The target, a metazoan CMP/dCMP-type deaminase domain-containing protein, has the sequence MAYEKYMAEAFVEARNALSAGEVPVGCVFVYNEDIIARGGNEVNATKNATRHAEFICIDQVLEYCKNENLSANEVFREISVVVTVEPCIMCSAALHDLKVKEIVYGCANDRFGGKTVVDVPKVIGYSLNIIGGIRADEAMELLKDFYKGENPSAPIAKSKR

The starting design, a 63-residue minibinder, has the sequence DDDDRRKKLLEKAVLIFIKFLKNGDDDDDEKEIEELAKEFEDEDYKEYFKEAFREVRRIRRRR

Predicted structure:
């Protein structure tokens, strides 16, 4: 199961984000069975609400294409996006426009989800291969840990230890 | 209700993002998103839409 292997690496990035005080969302972009981009949420670090793991990976693919003298459009069409949490509406719209090969996600995004809150494929009349539920319980538990614990934006003081 | 209203506003945002990605006008579409953002009382949504448009514009320009 190739998705499980790549989801494991997405979880590494999600846990790194958690340790950095970010919402624990992690992502890898896979091109020809290689991970060519990886990252986690950087919203708090950059003070930019849209610095989601997916866009950090998009930036890395664009740089990869530039450095390798490859067509970005051709590369994105062969990318499998593997992310621990359902892409938000912005990320979903961008990934559909880039025509990525597929989107594989863990748990739902109840606030901004680009499949479960807004059915972006239905709104735009175009769909990609989208697979949810890969290690979804584990992804949800990471989100719960973030909101119970050391969330820098939470009104509750961090616990010592 | 508030959930239905929020969902419809988010759907409009998706349509604006897609229109802009295909053949939009930077100034007109940015203004449209900013007006849409005013429909939300939650500051997180307003900030989200402002930054989202910048990211979409940046991707459009690089491809």
């Amino acid at each position: 199961m190739a998705y499980e292997k790549y989801m494991a690496e997405a979880f590494v990035e999600a846990r790194n984000a958690l340790s950095a005080g970010e919402v624990p969302v992690g992502c890898v972009f896979v091109y020809n069975e290689d991970i060519i981009a990886r990252g986690g949420n950087e919203v708090n670090a950059t003070k930019n609400a849209t610095r989601h793991a997916e866009f950090i990976c998009i930036d890395q693919v664009l740089e990869y294409c530039k450095n390798e003298n490859l067509s970005a459009n051709e590369v994105f069409r062969e990318i499998s996006v593997v992310v621990t949490v359902e892409p938000c509406i912005m990320c979903s719209a961008a990934l559909h426009d880039l025509k990525v090969k597929e989107i594989v996600y863990g748990c739902a995004n109840d606030r901004f989800g680009g499949k479960t809150v807004v059915d972006v494929p239905k709104v735009i009349g175009y769909s990609l291969n989208i697979i949810g539920g890969i290690r979804a319980d584990e992804a949800m538990e990471l989100l719960k840990d973030f909101y119970k614990g050391e969330n820098p934006s939470a009104p509750i003081a961090k616990s010592k230890r | 209700d508030d959930d239905d209203r929020r969902k419809k506003l988010l759907e409009k945002a998706v349509l604006i993002f897609i229109k802009f990605l295909k053949n939009g006008d930077d100034d007109d579409d940015e203004k449209e998103i900013e007006e849409l953002a005013k429909e939300f009382e939650d500051e997180d949504y307003k900030e989200y839409f402002k930054e989202a448009f910048r990211e979409v514009r940046r991707i459009r320009r690089r491809r």

The site on the target is largely hydrophobic. It includes the helical residues I89, M90, A93 and A94, a patch formed by V118, V120, V123 and I124, and the rings of F55 and F112, with charges supplied by R51, D59, D97 and R111. The binder meets this surface with its first and third helices. All structures and effects on binding described here are computed, and none has been measured. Each mutant is made from, and compared with, the current lead, meaning the best design up to that point.

The first mutant is I18→M + E55→G. Binder I18 rests on target A93 and I124, while E55 forms a salt bridge with target R51 and lies against target F55. The pair is favored by the calculation and becomes the current lead. M18 keeps the isoleucine's partners and also reaches target D97, whereas G55 hardly meets the target. Binder F17, L21 and E51 gain contacts too, suggesting a closer overall fit, though neither replacement can be credited alone.

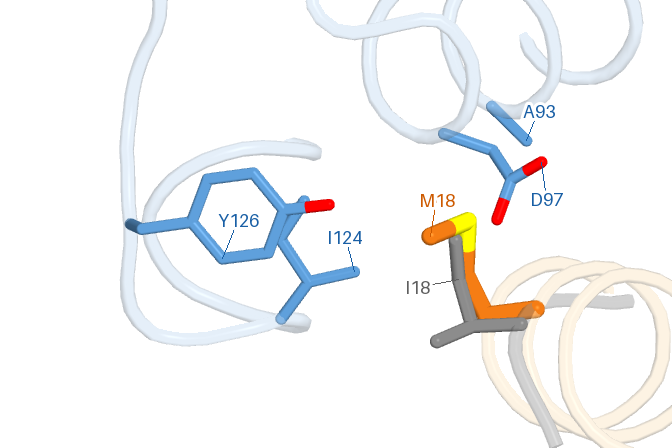
I18→M beside target A93, D97, I124 and Y126, with the old side chain gray, the new one orange and target residues blue. Here and below, any dashes link polar atoms that lie close in one sampled model; some don't hold up in repeat predictions, and the text doesn't count them.

Next comes E11→Y + V14→A + I59→V. Binder E11 touches target V118 and V123, V14 sits among target I89, V120 and V123, and I59 meets target F55 and I58. The calculation strongly disfavors this mutant and finds no reliable placement for it. Shrinking V14 may leave a hole in the hydrophobic interface, but the other replacements could contribute.

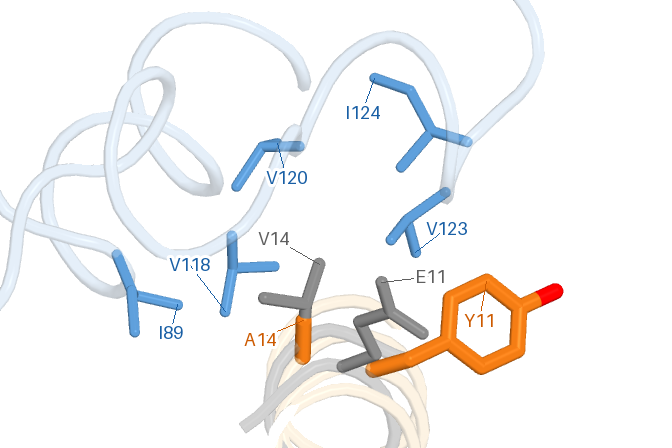
V14→A and E11→Y with target I89, V118, V120, V123 and I124.

E11→I + L15→M + D44→Y alters two binder residues that lean on target V123, along with the aspartate that pairs with target R111. It is strongly disfavored. The bound arrangement is too uncertain to give new contacts. Loss of the salt bridge is a plausible cause, although this mutant does not isolate it.

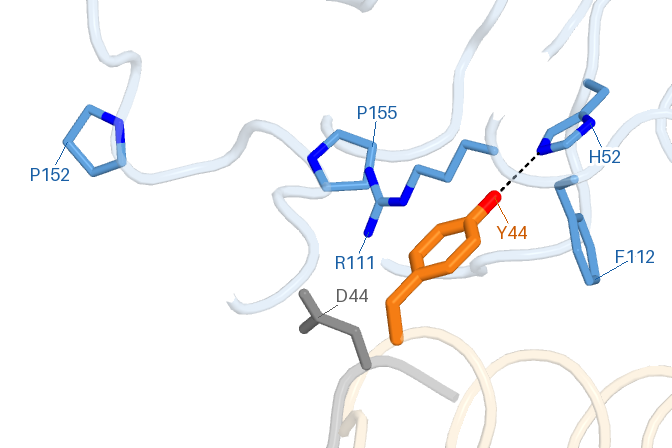
D44→Y with target H52, R111, F112, P152 and P155.

A13→M enlarges a first-helix residue that only grazes target I89. The calculation is indifferent, and the current lead stays. M13 finds no lasting partner on the target. Binder Y45 and Y48 gain hydrogen bonds to the target backbone while F17 loses target I89 and M90, so gains and losses may cancel.

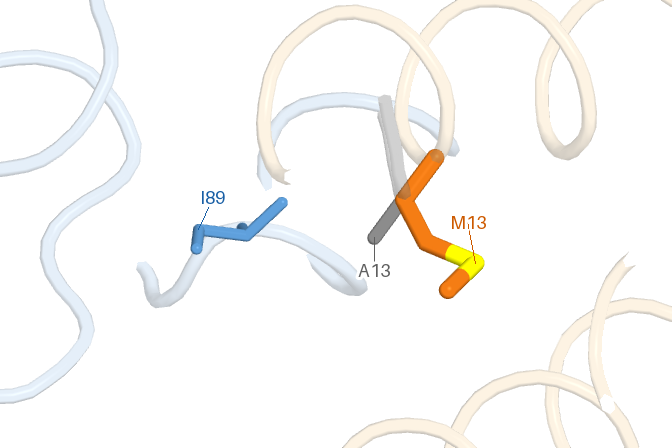
A13→M beside target I89.

A13→V puts a branched side chain at the same position, on the fringe of target I89. This mutant is disfavored. V13 makes no stable contact, and binder V14, F17 and Y48 all lose touch with target I89. Since the larger methionine is tolerated, the likelier fault is shape: valine branches next to the backbone, which is awkward in a helix.

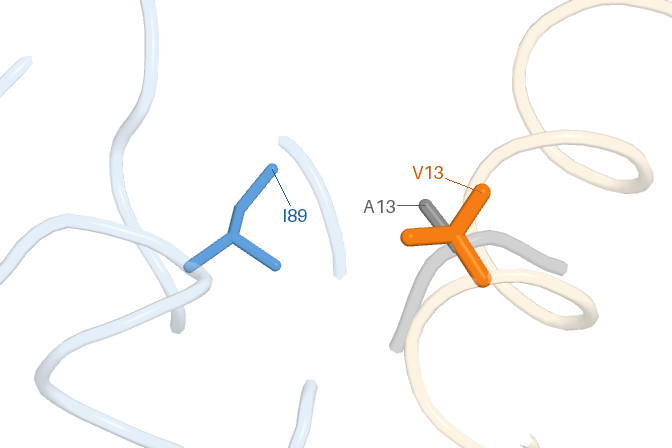
A13→V beside target I89.

L21→D replaces a leucine lying against target A93 and D97. The calculation disfavors it and cannot place the binder with confidence. Aspartate removes nonpolar surface and would bring a negative charge close to target D97, so both poorer packing and repulsion are likely.

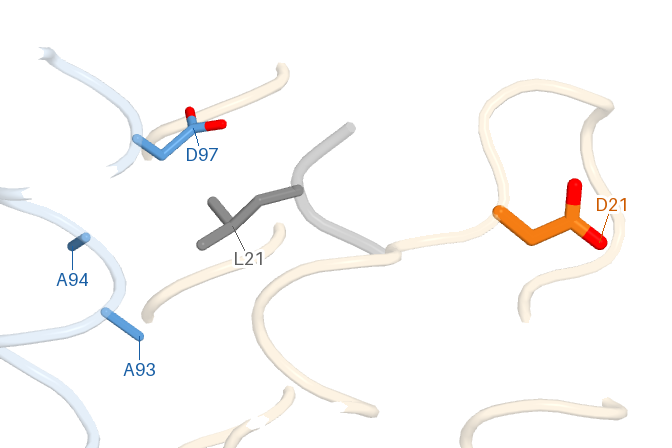
L21→D, superimposed on the current lead's pose, with target A93, A94 and D97.

Y45→R exchanges a third-helix tyrosine that rests on target R111 and F112. It is strongly disfavored, and no dependable complex emerges. An aromatic ring can lie against both target side chains, whereas arginine probably packs less well and sets a positive charge beside another.

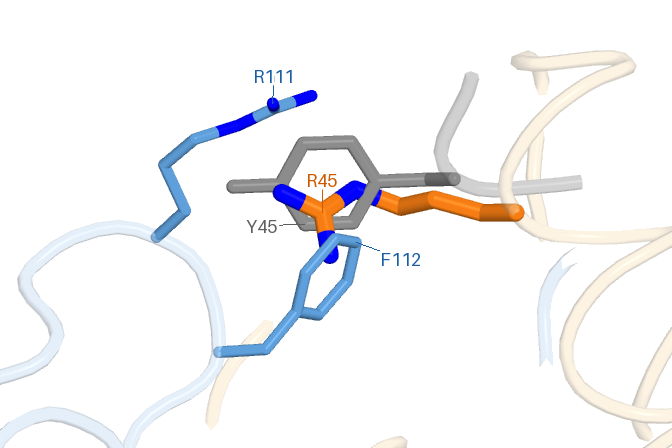
Y45→R with target R111 and F112.

In L10→V + G55→V, the old leucine touches target I89 and V118, and the glycine just brushes target T50 and F55. The calculation disfavors the combination. V10 retains both partners and V55 meets target F55, but binder V14 and F17 lose target I89, and L21 loses target A93. Either valine may shift how the helices sit on the site.

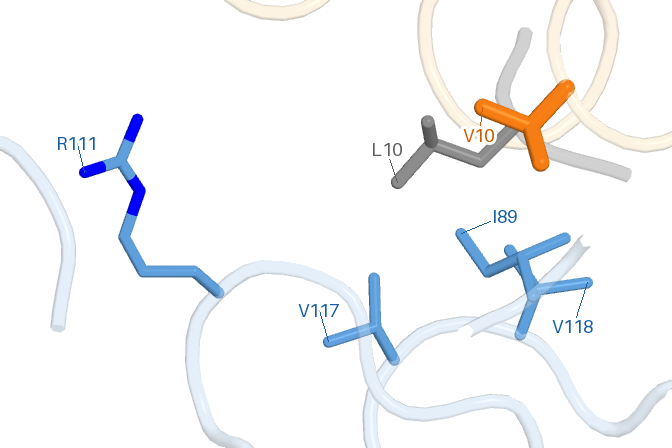
L10→V with target I89, R111, V117 and V118.

K7→Q removes a charge from a binder position in marginal contact with target V117 and V118. It is favored by the calculation and carried forward. Q7 is just as peripheral, so its own contacts do not explain the result. Elsewhere, binder Y45 and Y48 gain hydrogen bonds to the backbone of target R111 and I89, respectively, and V14 trades target I89 for V118. The benefit may be indirect.

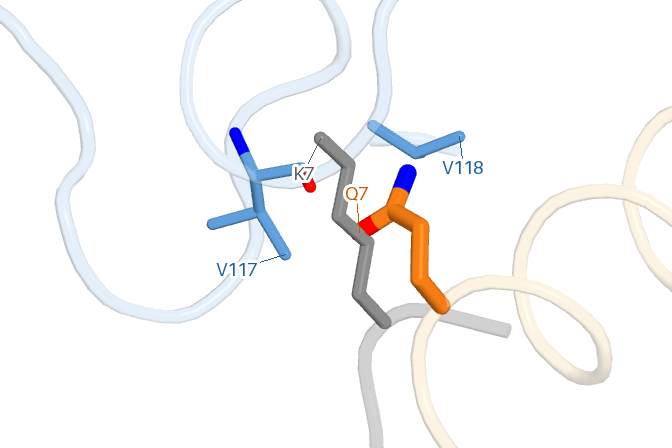
K7→Q beside target V117 and V118.

I59→L swaps a side chain touching target F55 and I58 for its isomer. The calculation favors it, and it joins the current lead. L59 lies against target A94 and L98 instead, while binder R63 gives up its contact with that leucine. Moving the branch one carbon outward apparently lets the same hydrophobic volume find a better seat.

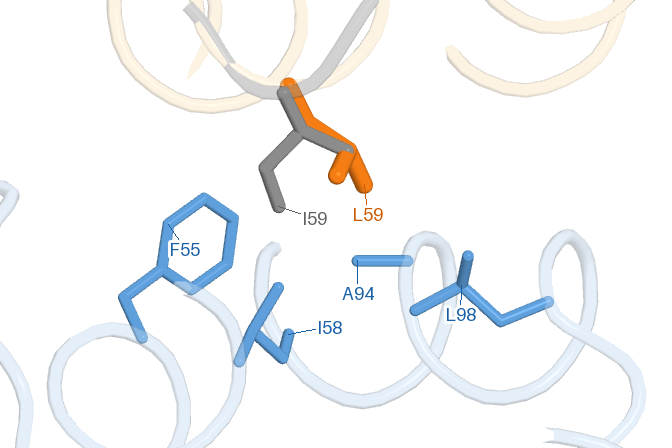
I59→L among target F55, I58, A94 and L98.

E11→K reverses the charge of a residue resting on target V123. The mutant is neither favored nor disfavored, and is not kept. K11 holds the same contact, which suggests that the target valine meets the aliphatic stem of either side chain and is insensitive to its tip.

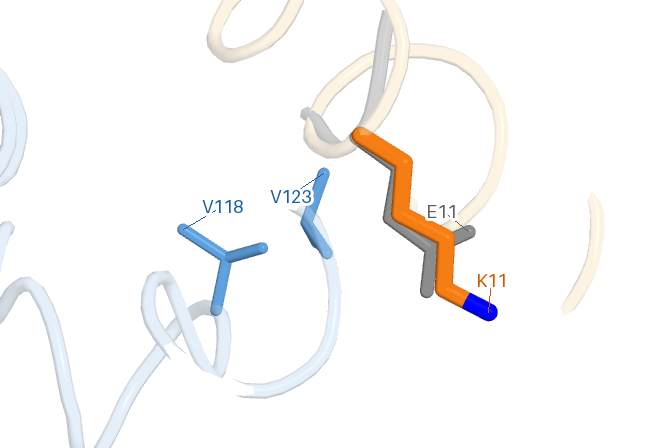
E11→K with target V118 and V123.

D44→F puts an aromatic ring in place of the carboxylate paired with target R111. The calculation strongly disfavors it and yields no trustworthy pose. Because this replacement stands alone, it points to the salt bridge as important, and it strengthens the suspicion that D44→Y harms the earlier triple mutant.

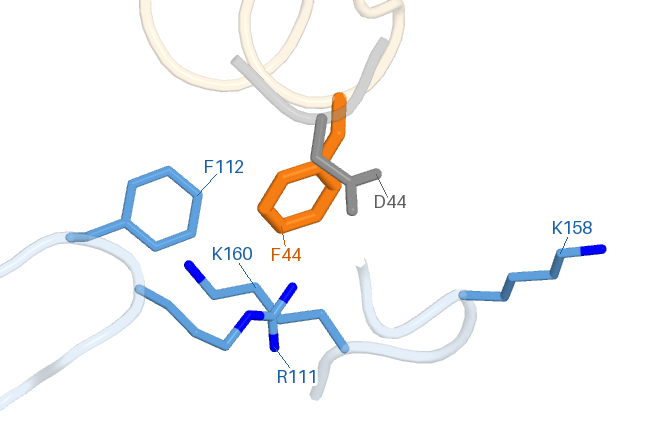
D44→F with target R111, F112, K158 and K160.

Y48→M replaces a tyrosine that fits against target C88, I89 and F112 and hydrogen-bonds to the backbone of target I89 and M90. This mutant is strongly disfavored. Of those partners, M48 keeps only F112. Methionine is hydrophobic but lacks the broad ring and the hydroxyl, which together seem to anchor the binder here.

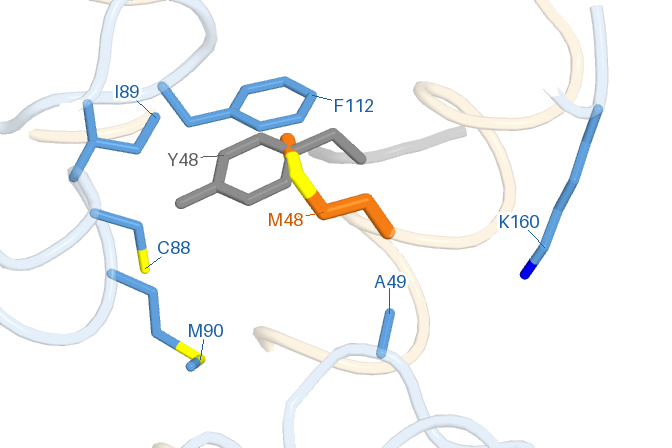
Y48→M among target A49, C88, I89, M90, F112 and K160.

L15→K + D44→E + V56→L spans both contacting helices. Binder L15 touches target V123, D44 pairs with target R111, and V56 scarcely reaches target M90. The mutant is favored by the calculation, and all three replacements enter the current lead. K15 and E44 preserve the old interactions, while L56 settles against target M90 and A94. Binder L59 also regains target F55 at the expense of target L98. Better filling at position 56 is an attractive explanation, but its share cannot be separated from the others.

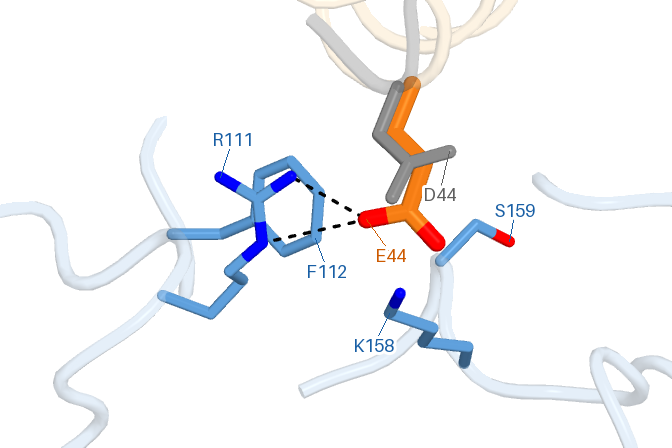
D44→E with target R111, F112, K158 and S159.

R62→K changes a binder residue that forms a salt bridge with target D59. The calculation shows no clear preference, so arginine stays. K62 keeps the bridge and touches target L62, implying that either positive side chain serves.

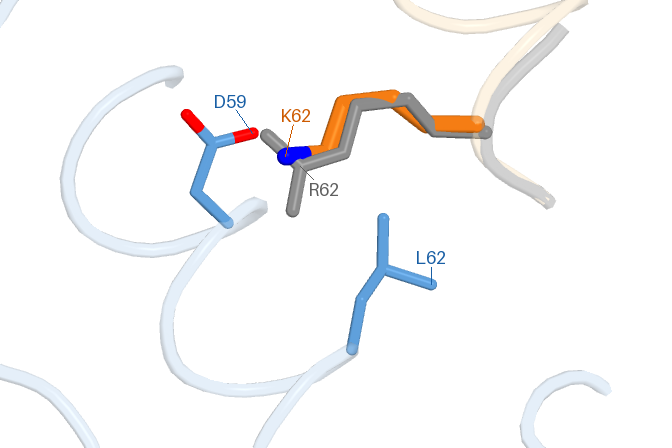
R62→K beside target D59 and L62.

In Y45→R + G55→E, the old tyrosine hydrogen-bonds to target R111, including its backbone, and lies on target F112. The glycine skims target T50, F55 and M90. The calculation disfavors the pair. E55 restores the salt bridge to target R51, but R45 keeps only target F112, and binder D42 loses its bridge to target R111. The penalty is milder than for Y45→R alone, so E55 may partly compensate, although the two mutants come from different leads.

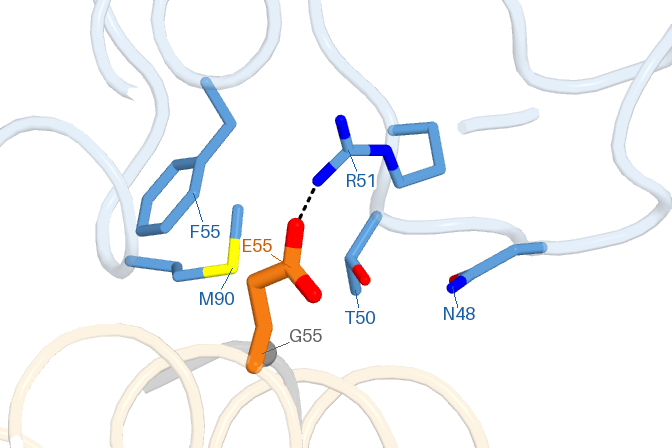
G55→E with target N48, T50, R51, F55 and M90.

E11→K is now made in the updated lead, where the glutamate still leans on target V123. The calculated result is essentially unchanged, and E11 remains. As before, lysine keeps the contact, and binder Q7 gains a hydrogen bond to the backbone of target V117 without evident benefit. Charge seems to matter little at this position.

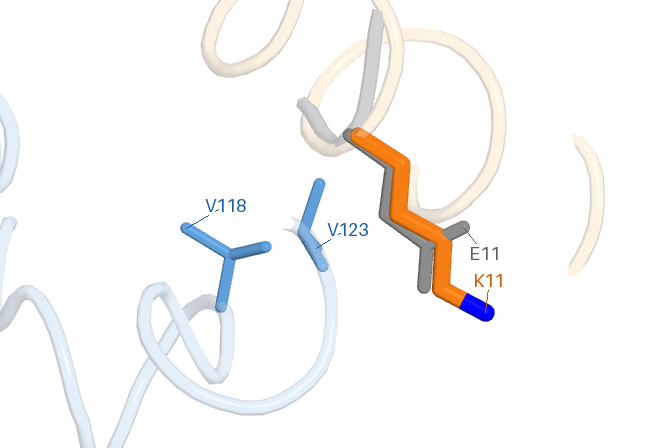
E11→K beside target V118 and V123.

V14→A + K15→P alters neighbors in the first helix. Binder V14 nestles among target V118, V120 and V123, and K15 touches the last of these. The mutant is strongly disfavored by the calculation. A14 and P15 each meet only target V123, and the contacts of binder L10 and E11 rearrange. Alanine probably underfills the patch, while proline, which lacks a backbone NH, may distort the helix. Either could account for the loss.

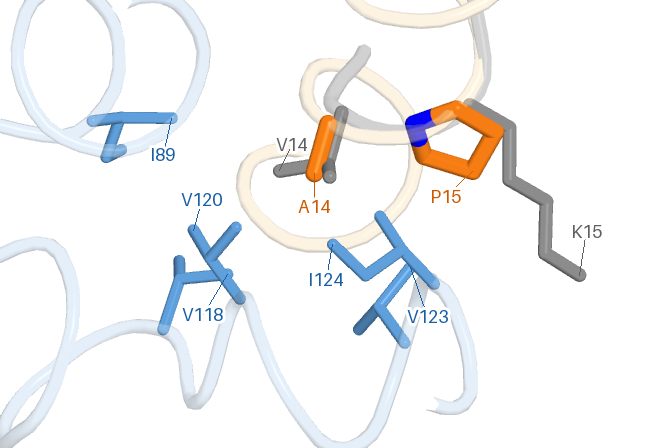
V14→A and K15→P with target I89, V118, V120, V123 and I124.

R6→E reverses a positive binder charge that sits near the like charge of target R111. The calculation rates the mutant level with the current lead, and it is not adopted. E6 forms no persistent contact with the target, so the apparent repulsion probably costs little to begin with.

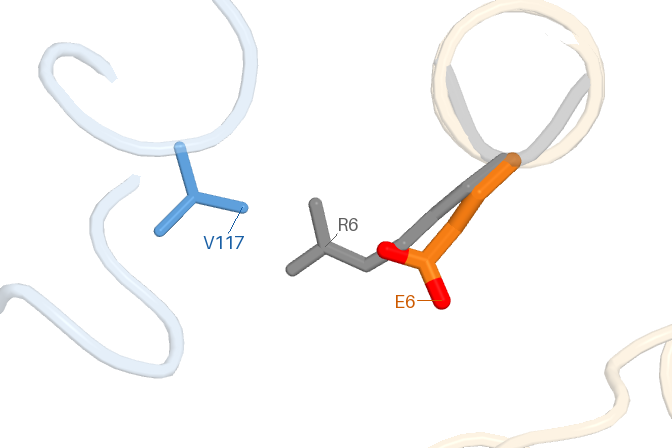
R6→E shown with target V117.

The best design overall is the lead established by L15→K + D44→E + V56→L. It carries K7→Q + L15→K + I18→M + D44→E + E55→G + V56→L + I59→L, is strongly favored over the start by the calculation, and has a confidently predicted interface.

Its sequence is DDDDRRQKLLEKAVKIFMKFLKNGDDDDDEKEIEELAKEFEDEEYKEYFKEAFRGLRRLRRRR

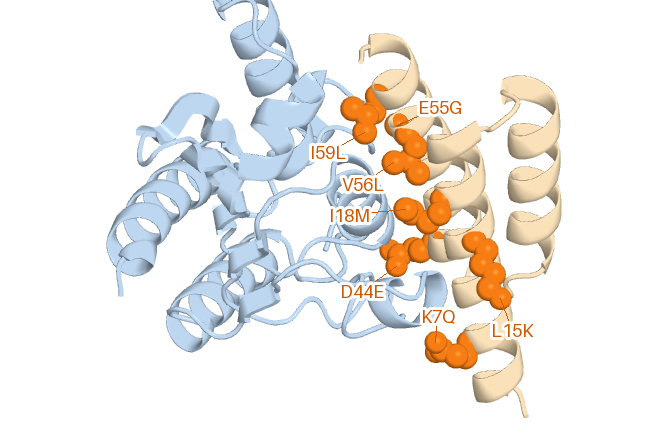
The final complex, with the target pale blue, the binder pale orange and side chains that differ from the start as orange spheres.

Against this target, the predictions favor a hydrophobic binder face secured by specific polar interactions. Tyrosine at binder position 48 combines ring packing with hydrogen bonds to the backbone of target I89 and M90. Tyrosine at 45 and an acid at 44 engage the target loop bearing R111 and F112. In the first helix, valine at 14 fills the target's valine patch, and methionine at 18 and leucine at 21 cover target A93. Leucines at 56 and 59 reach target A94, with the evidence clearest for 59. At the edges, a positive residue at 62 pairs with target D59, glutamine is preferred to lysine at 7, and positions 6 and 11 accept either charge.

The predictions argue against an aromatic ring in place of the acid at binder position 44, arginine at 45, methionine at 48, aspartate at 21 and valine at 13. With less certainty, because these replacements appear only in combination, they also argue against shrinking V14 or putting proline into the first helix.